The target is a polyketide cyclase from a Verrucomicrobiaceae bacterium.

Target sequence: MPQQDRPDAVIHNSRILSASPDKVFAAFENPDKLATWWGPAGFTNTFGNFEFVPGGNWIFTMHGPNGTDHHNESVFLEIVKDRRIVLEHTVQPWFRLTVALTPDGRGTLLTWNQEFESPEFAAQIREFCGKANEQVLDRLQSLLAGD

Starting minibinder sequence: SREERRRRREELLRRIEETGDEDLLGAWGWVVNNDVDPDDLIDILFFLLDFVLADEARRRRRRRRRRR

This is the structural model for those sequences.
């Protein structure tokens, strides 16, 4: 049966980071830092609005390595200092991203749950998106290691 | 703008076909066949294409070829 009913709409990644939760959180909170690691390898960012509070807007352009630009609009839904960030990508493709930071010894377990509007769309891009998210987390990990 | 979107779709398909990546071609087909507003989803396919090409060239294909 090639027709899979309702595959999970969530793409999950996780990473154990040596930095403490407050340092990981600061990498989201600081727009100069966030712009350096947000996106897979070779992608860069130009931020417009960045209001890091619940209900705040995050509007930016992501620049691909071949010159393709992608306009992004998100809103932060929830921010719990050093623990949790929830944002919603409000242009297509719609998704809600939940980042949770759990202390792990002196470091942090970061969990990344990206829920798309369509489980069928998520299934189409699952391997690509999961791999791209790993590159994002690699960049975060490098930044936190004192780059 | 309308003309620009059509040209972007044509460019995308050509570049996807050049990769030989069956999953990426399948994603393109799904987006086009679910034609409620395919241009909103075309940007993510360009993102995935750029990601696939950059990742493969950087890690595996360029190292394996050693052609420079």
């Amino acid at each position: 049966m090639p027709q899979q009913d309702r595959p999970d709409a969530v793409i999950h990644n996780s990473r154990i980071l040596s930095a403490s939760p407050d340092k990981v959180f600061a990498a989201f909170e600081n727009p100069d830092k966030l712009a350096t690691w947000w996106g897979p390898a070779g992608f860069t960012n130009t931020f417009g609005n960045f209001e890091f509070v619940p209900g705040g807007n995050w509007i930016f352009t992501m620049h691909g390595p071949n010159g393709t630009d992608h306009h992004n609009e998100s809103v932060f839904l929830e921010i719990v200092k050093d623990r949790r960030i929830v944002l919603e990508h409000t242009v297509q493709p719609w998704f809600r991203l939940t980042v949770a930071l759990t202390p792990d010894g002196r470091g942090t377990l970061l969990t990344w749950n990206q829920e798309f509007e369509s489980p069928e769309f998520a299934a189409q891009i699952r391997e690509f998106c999961g791999k791209a998210n790993e590159q994002v987390l690699d960049r975060l990990q490098s930044l936190l290691a004192g780059d | 703008s309308r003309e620009e979107r059509r040209r972007r779709r044509e460019e995308l398909l050509r570049r996807i076909e050049e990769t030989g990546d069956e999953d990426l071609l399948g994603a393109w087909g799904w987006v086009v066949n679910n034609d409620v507003d395919p241009d909103d989803l075309i940007d993510i396919l360009f993102f995935l294409l750029d990601f696939v090409l950059a990742d493969e060239a950087r890690r595996r294909r360029r190292r394996r070829r050693r052609r420079r």

All structures and outcomes described here are computed predictions, and none has been measured in an experiment.

## Trial 1: Positions 30, 40 and 43

The replacements W30F, D40G and D43N together rank higher than the starting design. In the binder's second helix, Phe30 covers the same target residues as the larger tryptophan: Glu120, Phe121 and Gln124. In its third helix, Gly40 gives up most of the aspartate's contact with target Gln92, while position 43 trades a faint contact with target His70 for one with Gln92. Removing two negative charges may help, but the contacts offer no clear explanation. This design becomes the reference, the best so far, on which subsequent trials are built and judged.

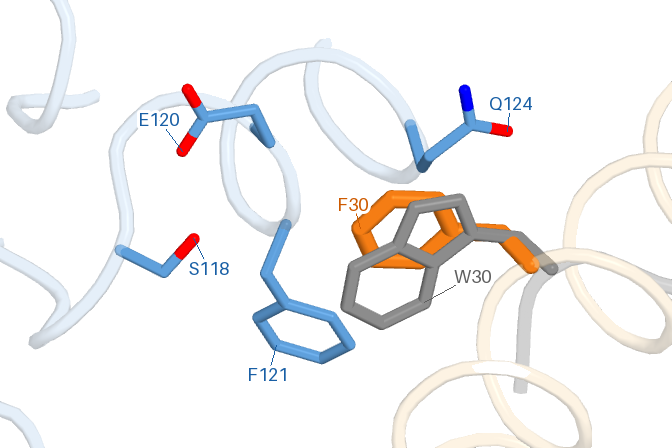
W30F beside target Glu120, Phe121 and Gln124, with the old side chain gray, the new one orange and target residues blue. These views use one predicted model apiece and draw its polar contacts as dashes; the discussion ignores those that don't recur across predictions.

## Trial 2: Positions 44, 55 and 64

Combining I44F, D55E and R64P is predicted to improve binding. Binder Phe44 keeps isoleucine's contacts with target Pro93 and Phe121 and also reaches Ile125, which binder Leu48 relinquishes. Glu55, one carbon longer than aspartate, turns a marginal contact with target Gln135 into a hydrogen bond. Binder Leu24 and Phe51 also settle against target Phe128, while position 64 makes no lasting contact before or after. Fuller hydrophobic packing and the hydrogen bond are both plausible contributors. All three replacements are carried forward.

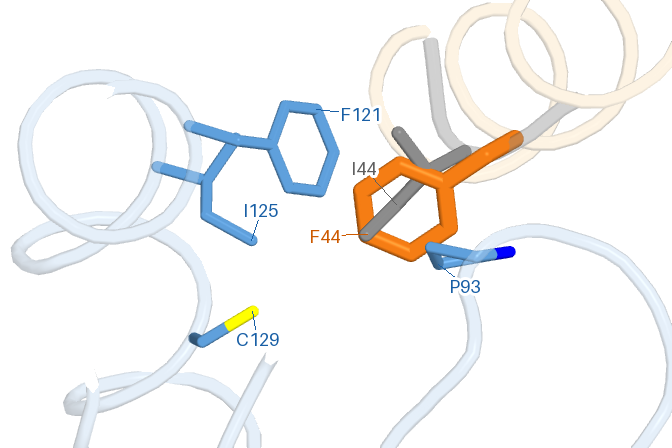
I44F with target Pro93, Phe121, Ile125 and Cys129.

## Trial 3: Positions 24, 30 and 50

With L24M, F30V and D50S, the design ranks far lower, so the reference stands. The variant cannot be placed reliably on the target, leaving only the old contacts to reason from. Binder Leu24 rests on target Phe128, and Phe30 lies against the target helix around Phe121. Binder Asp50 touches target Phe43 and hydrogen-bonds to His70. Valine and serine may be too short to preserve their predecessors' contacts.

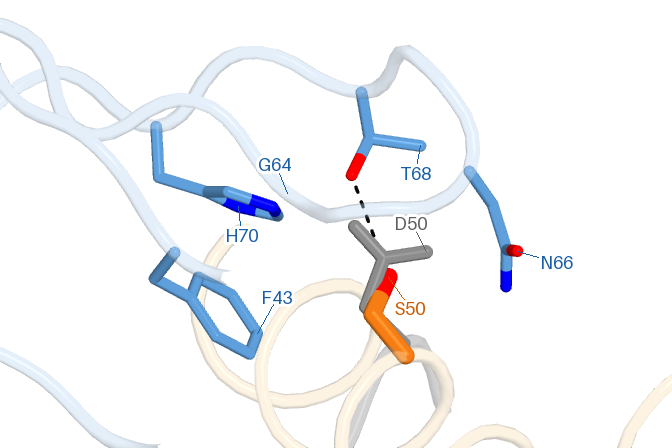
D50S with target Phe43, Asn66, Thr68 and His70.

## Trial 4: Position 41

The single replacement L41I has a strongly negative predicted effect and is discarded. Binder Leu41 contacts target Gln92, Pro93 and Phe121, whereas isoleucine retains only Phe121. A new hydrogen bond from binder Arg58 to target Gln135 does not compensate. Leucine and isoleucine are equal in size and similarly hydrophobic, but isoleucine branches nearer the backbone, which suggests that shape matters at this point in the third helix.

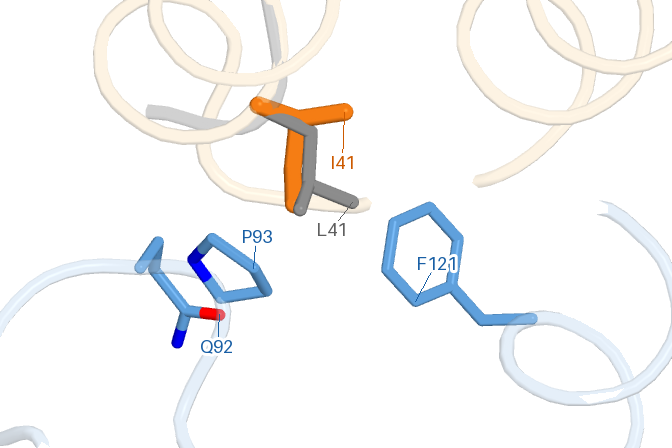
L41I with target Gln92, Pro93 and Phe121.

## Trial 5: Positions 47, 50 and 51

The variant carrying F47Y, D50S and F51Y is expected to be a much weaker binder and is set aside. Its bound arrangement is uncertain. In the reference, binder Phe47 meets target Pro40, Phe43 and His70, while binder Phe51 sits among target Pro40, Phe128, Lys131, Ala132 and Gln135. Tyrosine adds a hydroxyl that needs both room and a hydrogen-bond partner, which these sites may lack. Losing binder Asp50 could also contribute.

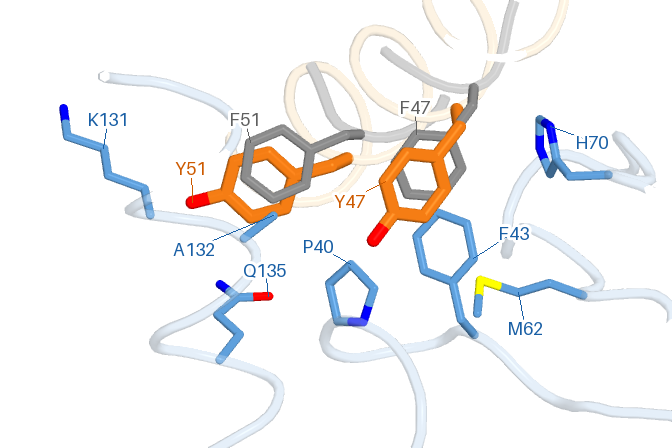
F51Y and F47Y amid target Pro40, Phe43, His70, Ala132 and Gln135.

## Trial 6: Positions 30, 46 and 47

Together, F30M, F46W and F47I are predicted to impair binding greatly, and none is kept. Binder Met30 preserves the old contacts, and Trp46 leans on target Thr68 and His70, where phenylalanine only grazed His70. Ile47, however, loses target Pro40, and binder Leu41 loses target Phe121. New hydrogen bonds form elsewhere, to target Gln124 and Asn66, but such gains may be worth less than the hydrophobic packing surrendered.

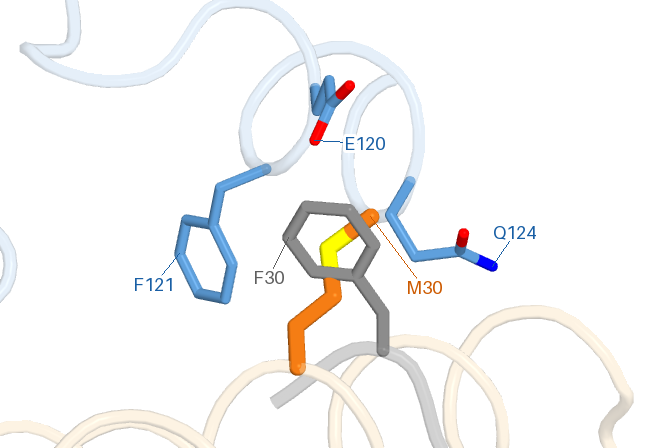
F30M with target Glu120, Phe121 and Gln124.

## Trial 7: Positions 23, 41 and 50

D23I, L41T and D50T give a design that ranks far below the reference and is dropped. No dependable complex emerges. Binder Asp23 lies on target Phe128 near the like-charged Glu127, so isoleucine could in principle relieve some repulsion. Threonine, though, shares the early branching of the isoleucine tried at position 41 and is smaller and more polar. At position 50 it may also forfeit the bond to target His70.

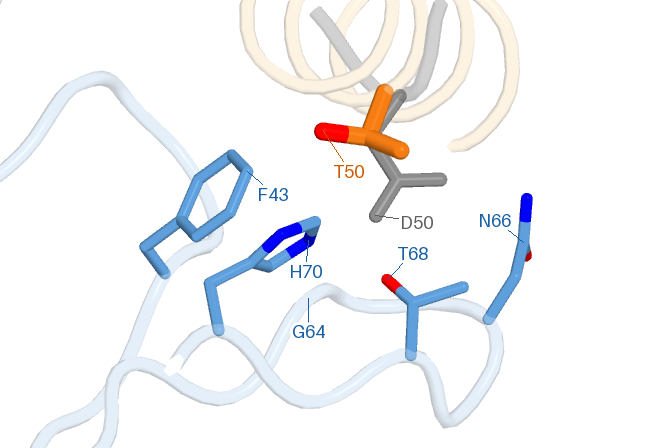
D50T with target Phe43, Asn66, Thr68 and His70.

## Trial 8: Positions 44, 48 and 54

The predicted effect of F44M, L48F and A54G is negative, leaving the reference unchanged. Binder Met44 keeps the same partners, and Phe48 extends beyond target Phe128 to Ile125 and Cys129. Meanwhile, binder Leu41 loses target Pro93, Phe51 loses target Phe128, and binder Asp37 approaches the like-charged target Glu117. The larger ring may displace its neighbours. Gly54, which only brushes target Pro65 and Asn66, may also loosen the third helix.

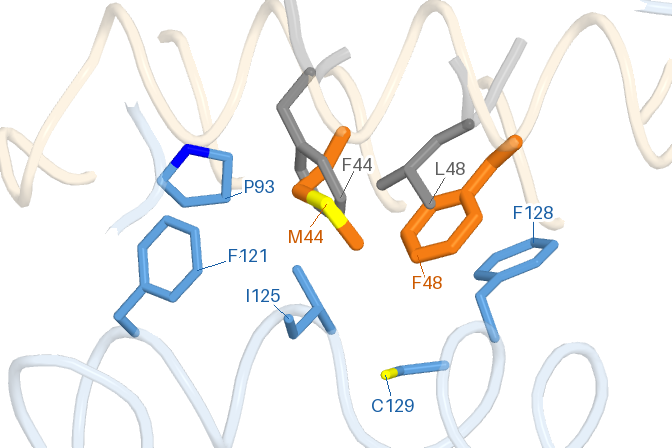
F44M and L48F with target Pro93, Phe121, Ile125, Phe128 and Cys129.

## Trial 9: Positions 27, 55 and 58

A27Y, E55K and R58H are expected to make a far weaker binder and are not retained. The new contacts cannot be trusted. In the reference, binder Ala27 just reaches target Gln124, Glu55 hydrogen-bonds to target Gln135, and Arg58 skims target Ala41 and Gln135. Lysine reverses the charge at position 55 and cannot accept a hydrogen bond, a possible cause that this trial does not isolate.

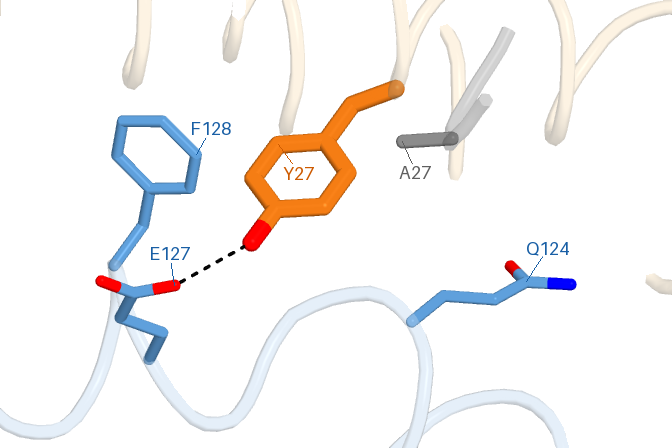
A27Y with target Gln124, Glu127 and Phe128.

## Trial 10: Positions 48, 50 and 51

After L48E, D50E and F51M, the design ranks much lower, and the reference holds. Binder Glu50 exchanges the bond to target His70 for hydrogen bonds to the side chains and backbone of Asn66 and Thr68. Yet Glu48 puts a charge against the nonpolar target Phe128, and Met51 loses target Lys131 and Gln135. Binder Asp23 and Leu24 also leave Phe128. The added polar bonds probably cannot repay the cost of disturbing this hydrophobic cluster.

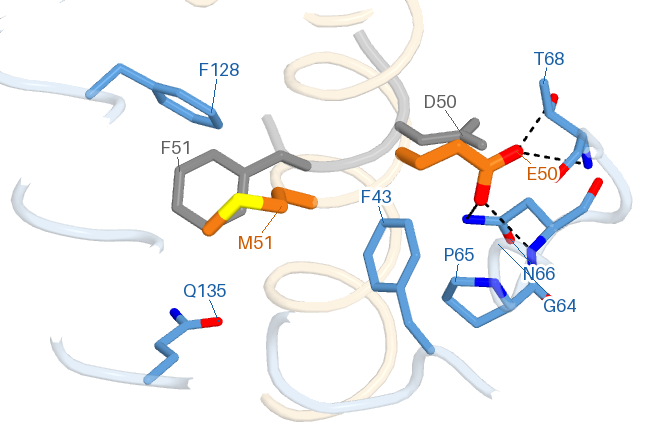
D50E and F51M with target Phe43, Asn66, Thr68, Phe128 and Gln135.

## Trial 11: Positions 27, 30 and 55

Introducing A27R, F30Y and E55W is predicted to impair binding severely, so all three are discarded. The variant has no reliable docking arrangement. Arginine brings a long, charged side chain to the binder face beside target Gln124, tyrosine adds a hydroxyl to the ring near target Phe121, and tryptophan removes the carboxylate bonded to target Gln135. Any of these could be responsible.

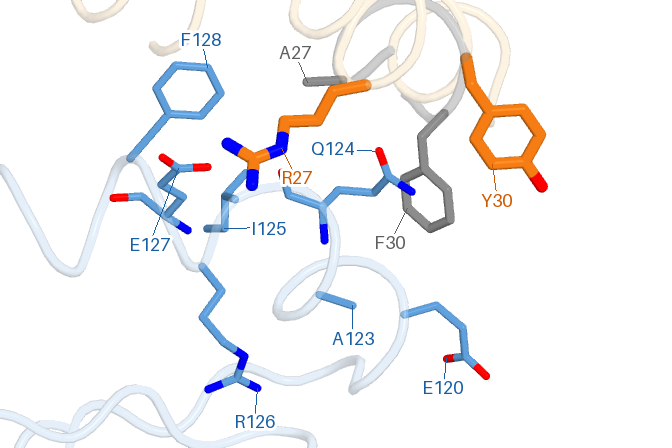
F30Y and A27R, laid onto the earlier design's pose, near target Glu120, Gln124, Ile125, Glu127 and Phe128.

## Trial 12: Positions 30, 44 and 51

For F30I, F44M and F51E, the predicted effect is strongly negative, and the reference stays. Where this variant would sit is unclear. It lacks the two binder rings that meet target Phe121, and it carries a charge where Phe51 lay among target Pro40, Phe128 and Ala132. Stripping water from glutamate there would probably be costly, even with target Lys131 nearby.

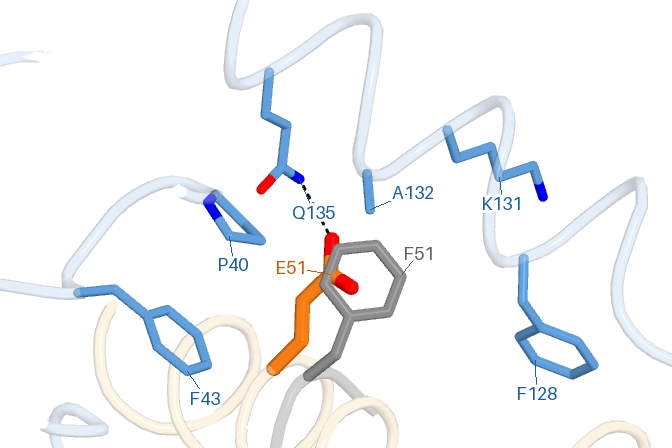
F51E with target Pro40, Phe128, Lys131, Ala132 and Gln135.

## Trial 13: Position 27

A27F alone is expected to give a stronger binder. Where alanine scarcely reached target Gln124, phenylalanine extends from the second helix onto Phe121, Gln124 and Ile125. Elsewhere, binder Arg58 gains a hydrogen bond to target Gln135, and Phe30 loses target Glu120. The ring appears to fill unused space over a largely hydrophobic surface. Tyrosine and arginine were tried here only alongside other replacements, so their own effects remain unknown. Phe27 joins the reference.

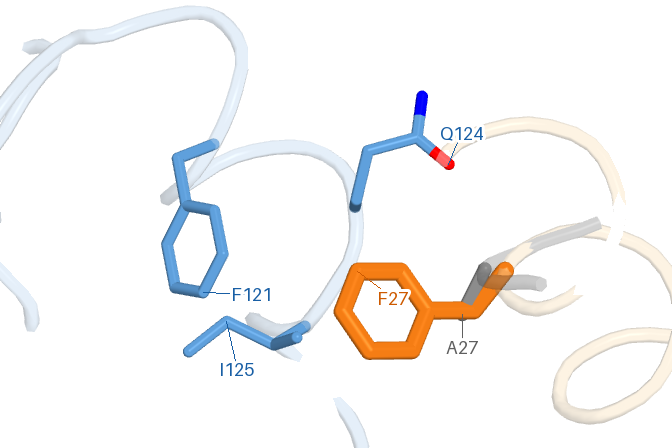
A27F with target Phe121, Gln124 and Ile125.

## Trial 14: Positions 21, 30 and 58

The combination D21L, F30H and R58A ranks far lower and is rejected. Binder loop position 21 loses target Phe128, as does Leu24. The smaller, more polar His30 keeps target Gln124 but loses Phe121. Ala58 cannot make arginine's hydrogen bonds to target Gln135 and the backbone of Ala41. Reduced coverage of both target phenylalanines is a plausible part of the explanation.

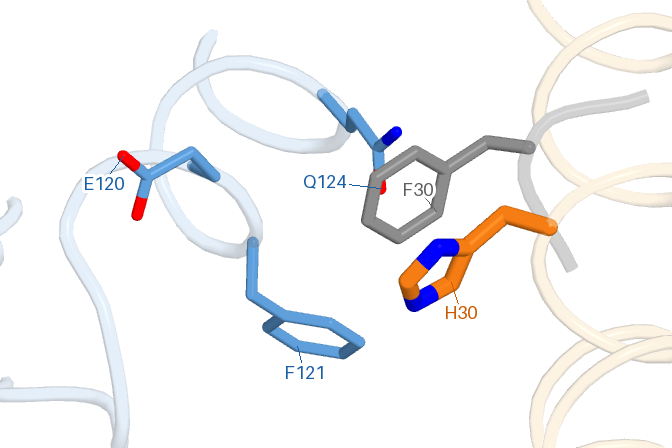
F30H with target Glu120, Phe121 and Gln124.

## Trial 15: Position 36

V36L leaves predicted binding about the same and is not adopted. Valine in this binder loop has no persistent target contact, and the longer leucine only grazes target Phe121. Binder Phe30 regains target Glu120 while Arg58 loses its bond to target Gln135, small shifts that may cancel.

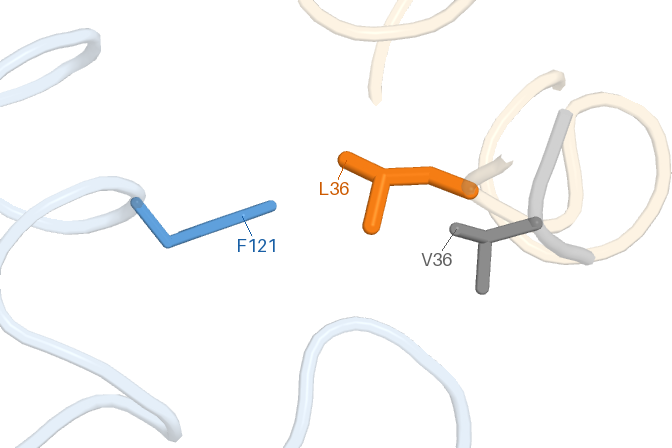
V36L beside target Phe121.

## Trial 16: Positions 27, 41 and 47

A much weaker binder is expected from F27I, L41Q and F47D, so the reference is unchanged. No credible bound structure is available to inspect. Isoleucine may lack the reach of binder Phe27 across target Phe121, Gln124 and Ile125. Glutamine brings polarity where Leu41 met Phe121, and aspartate brings charge where Phe47 met target Pro40, Phe43 and His70. Both seem poorly matched to these mostly nonpolar sites.

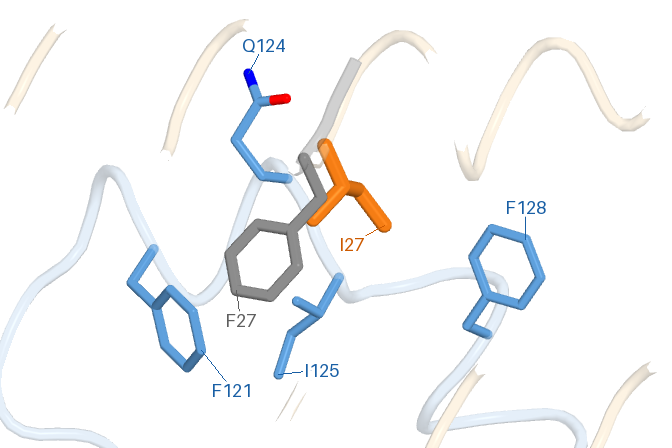
F27I with target Phe121, Gln124, Ile125 and Phe128.

## Trial 17: Positions 12, 35 and 36

L12V, D35G and V36L together have a positive predicted effect and are all kept. Binder Leu36 now rests against target Phe121, while positions 12, in the first helix, and 35, in the loop, remain without stable target contacts. Binder Phe30 regains target Glu120, Phe46 meets target Thr68, and the Asn43 backbone bonds to target His70. Binder Arg58 loses its hydrogen bonds, and Asp21 leaves target Phe128. Since V36L alone was neutral, glycine may let the loop bring leucine closer, although a contribution from L12V cannot be excluded.

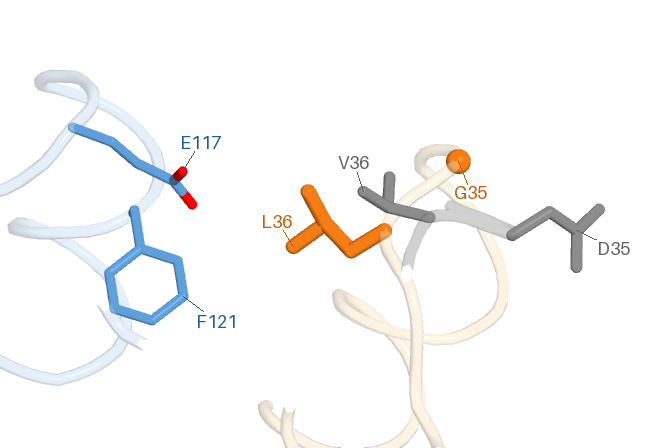
V36L and D35G with target Glu117 and Phe121.

## The final design

The design from trial 17 is the best overall and ranks far higher than the start. It carries L12V, A27F, W30F, D35G, V36L, D40G, D43N, I44F, D55E and R64P, and its interface is predicted with confidence.

Final sequence: SREERRRRREEVLRRIEETGDEDLLGFWGFVVNNGLDPDGLINFLFFLLDFVLAEEARRRRRRPRRRR

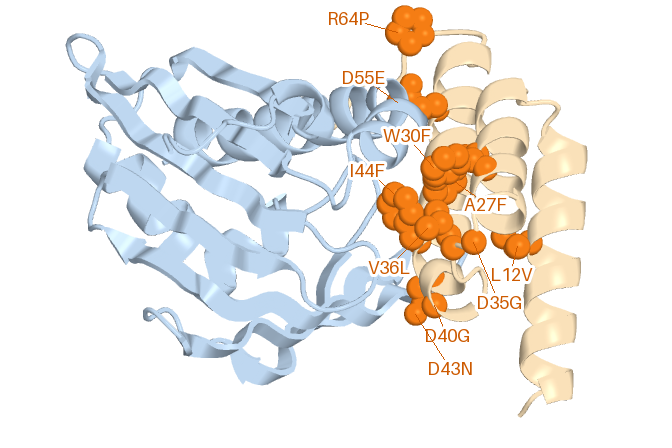
The final complex, with the target pale blue, the binder pale orange and side chains that differ from the start as orange spheres.

## What this target wants from a binder

The predictions favor broad hydrophobic coverage of the target helix bearing Phe121, Ile125 and Phe128, and of the loops beside it. Around target Phe121, they favor binder phenylalanines at 27, 30 and 44, leucine at 41, and leucine at 36 when accompanied by Gly35 and Val12. Single replacements give the clearest support to Phe27 and Leu41. Binder Leu24, Leu48 and Val52 supply aliphatic cover for target Phe128, while the rings of Phe47 and Phe51 extend the interface to target Pro40. Acidic side chains at binder positions 50 and 55 add hydrogen bonds to target Asn66, His70 and Gln135.

The predictions argue against branching near the backbone at position 41. With less certainty, because the replacements came in groups, they also disfavor polar or charged side chains at the hydrophobic positions and the loss of the interface phenylalanines. Extra contacts appear useful mainly when the existing hydrophobic packing stays intact.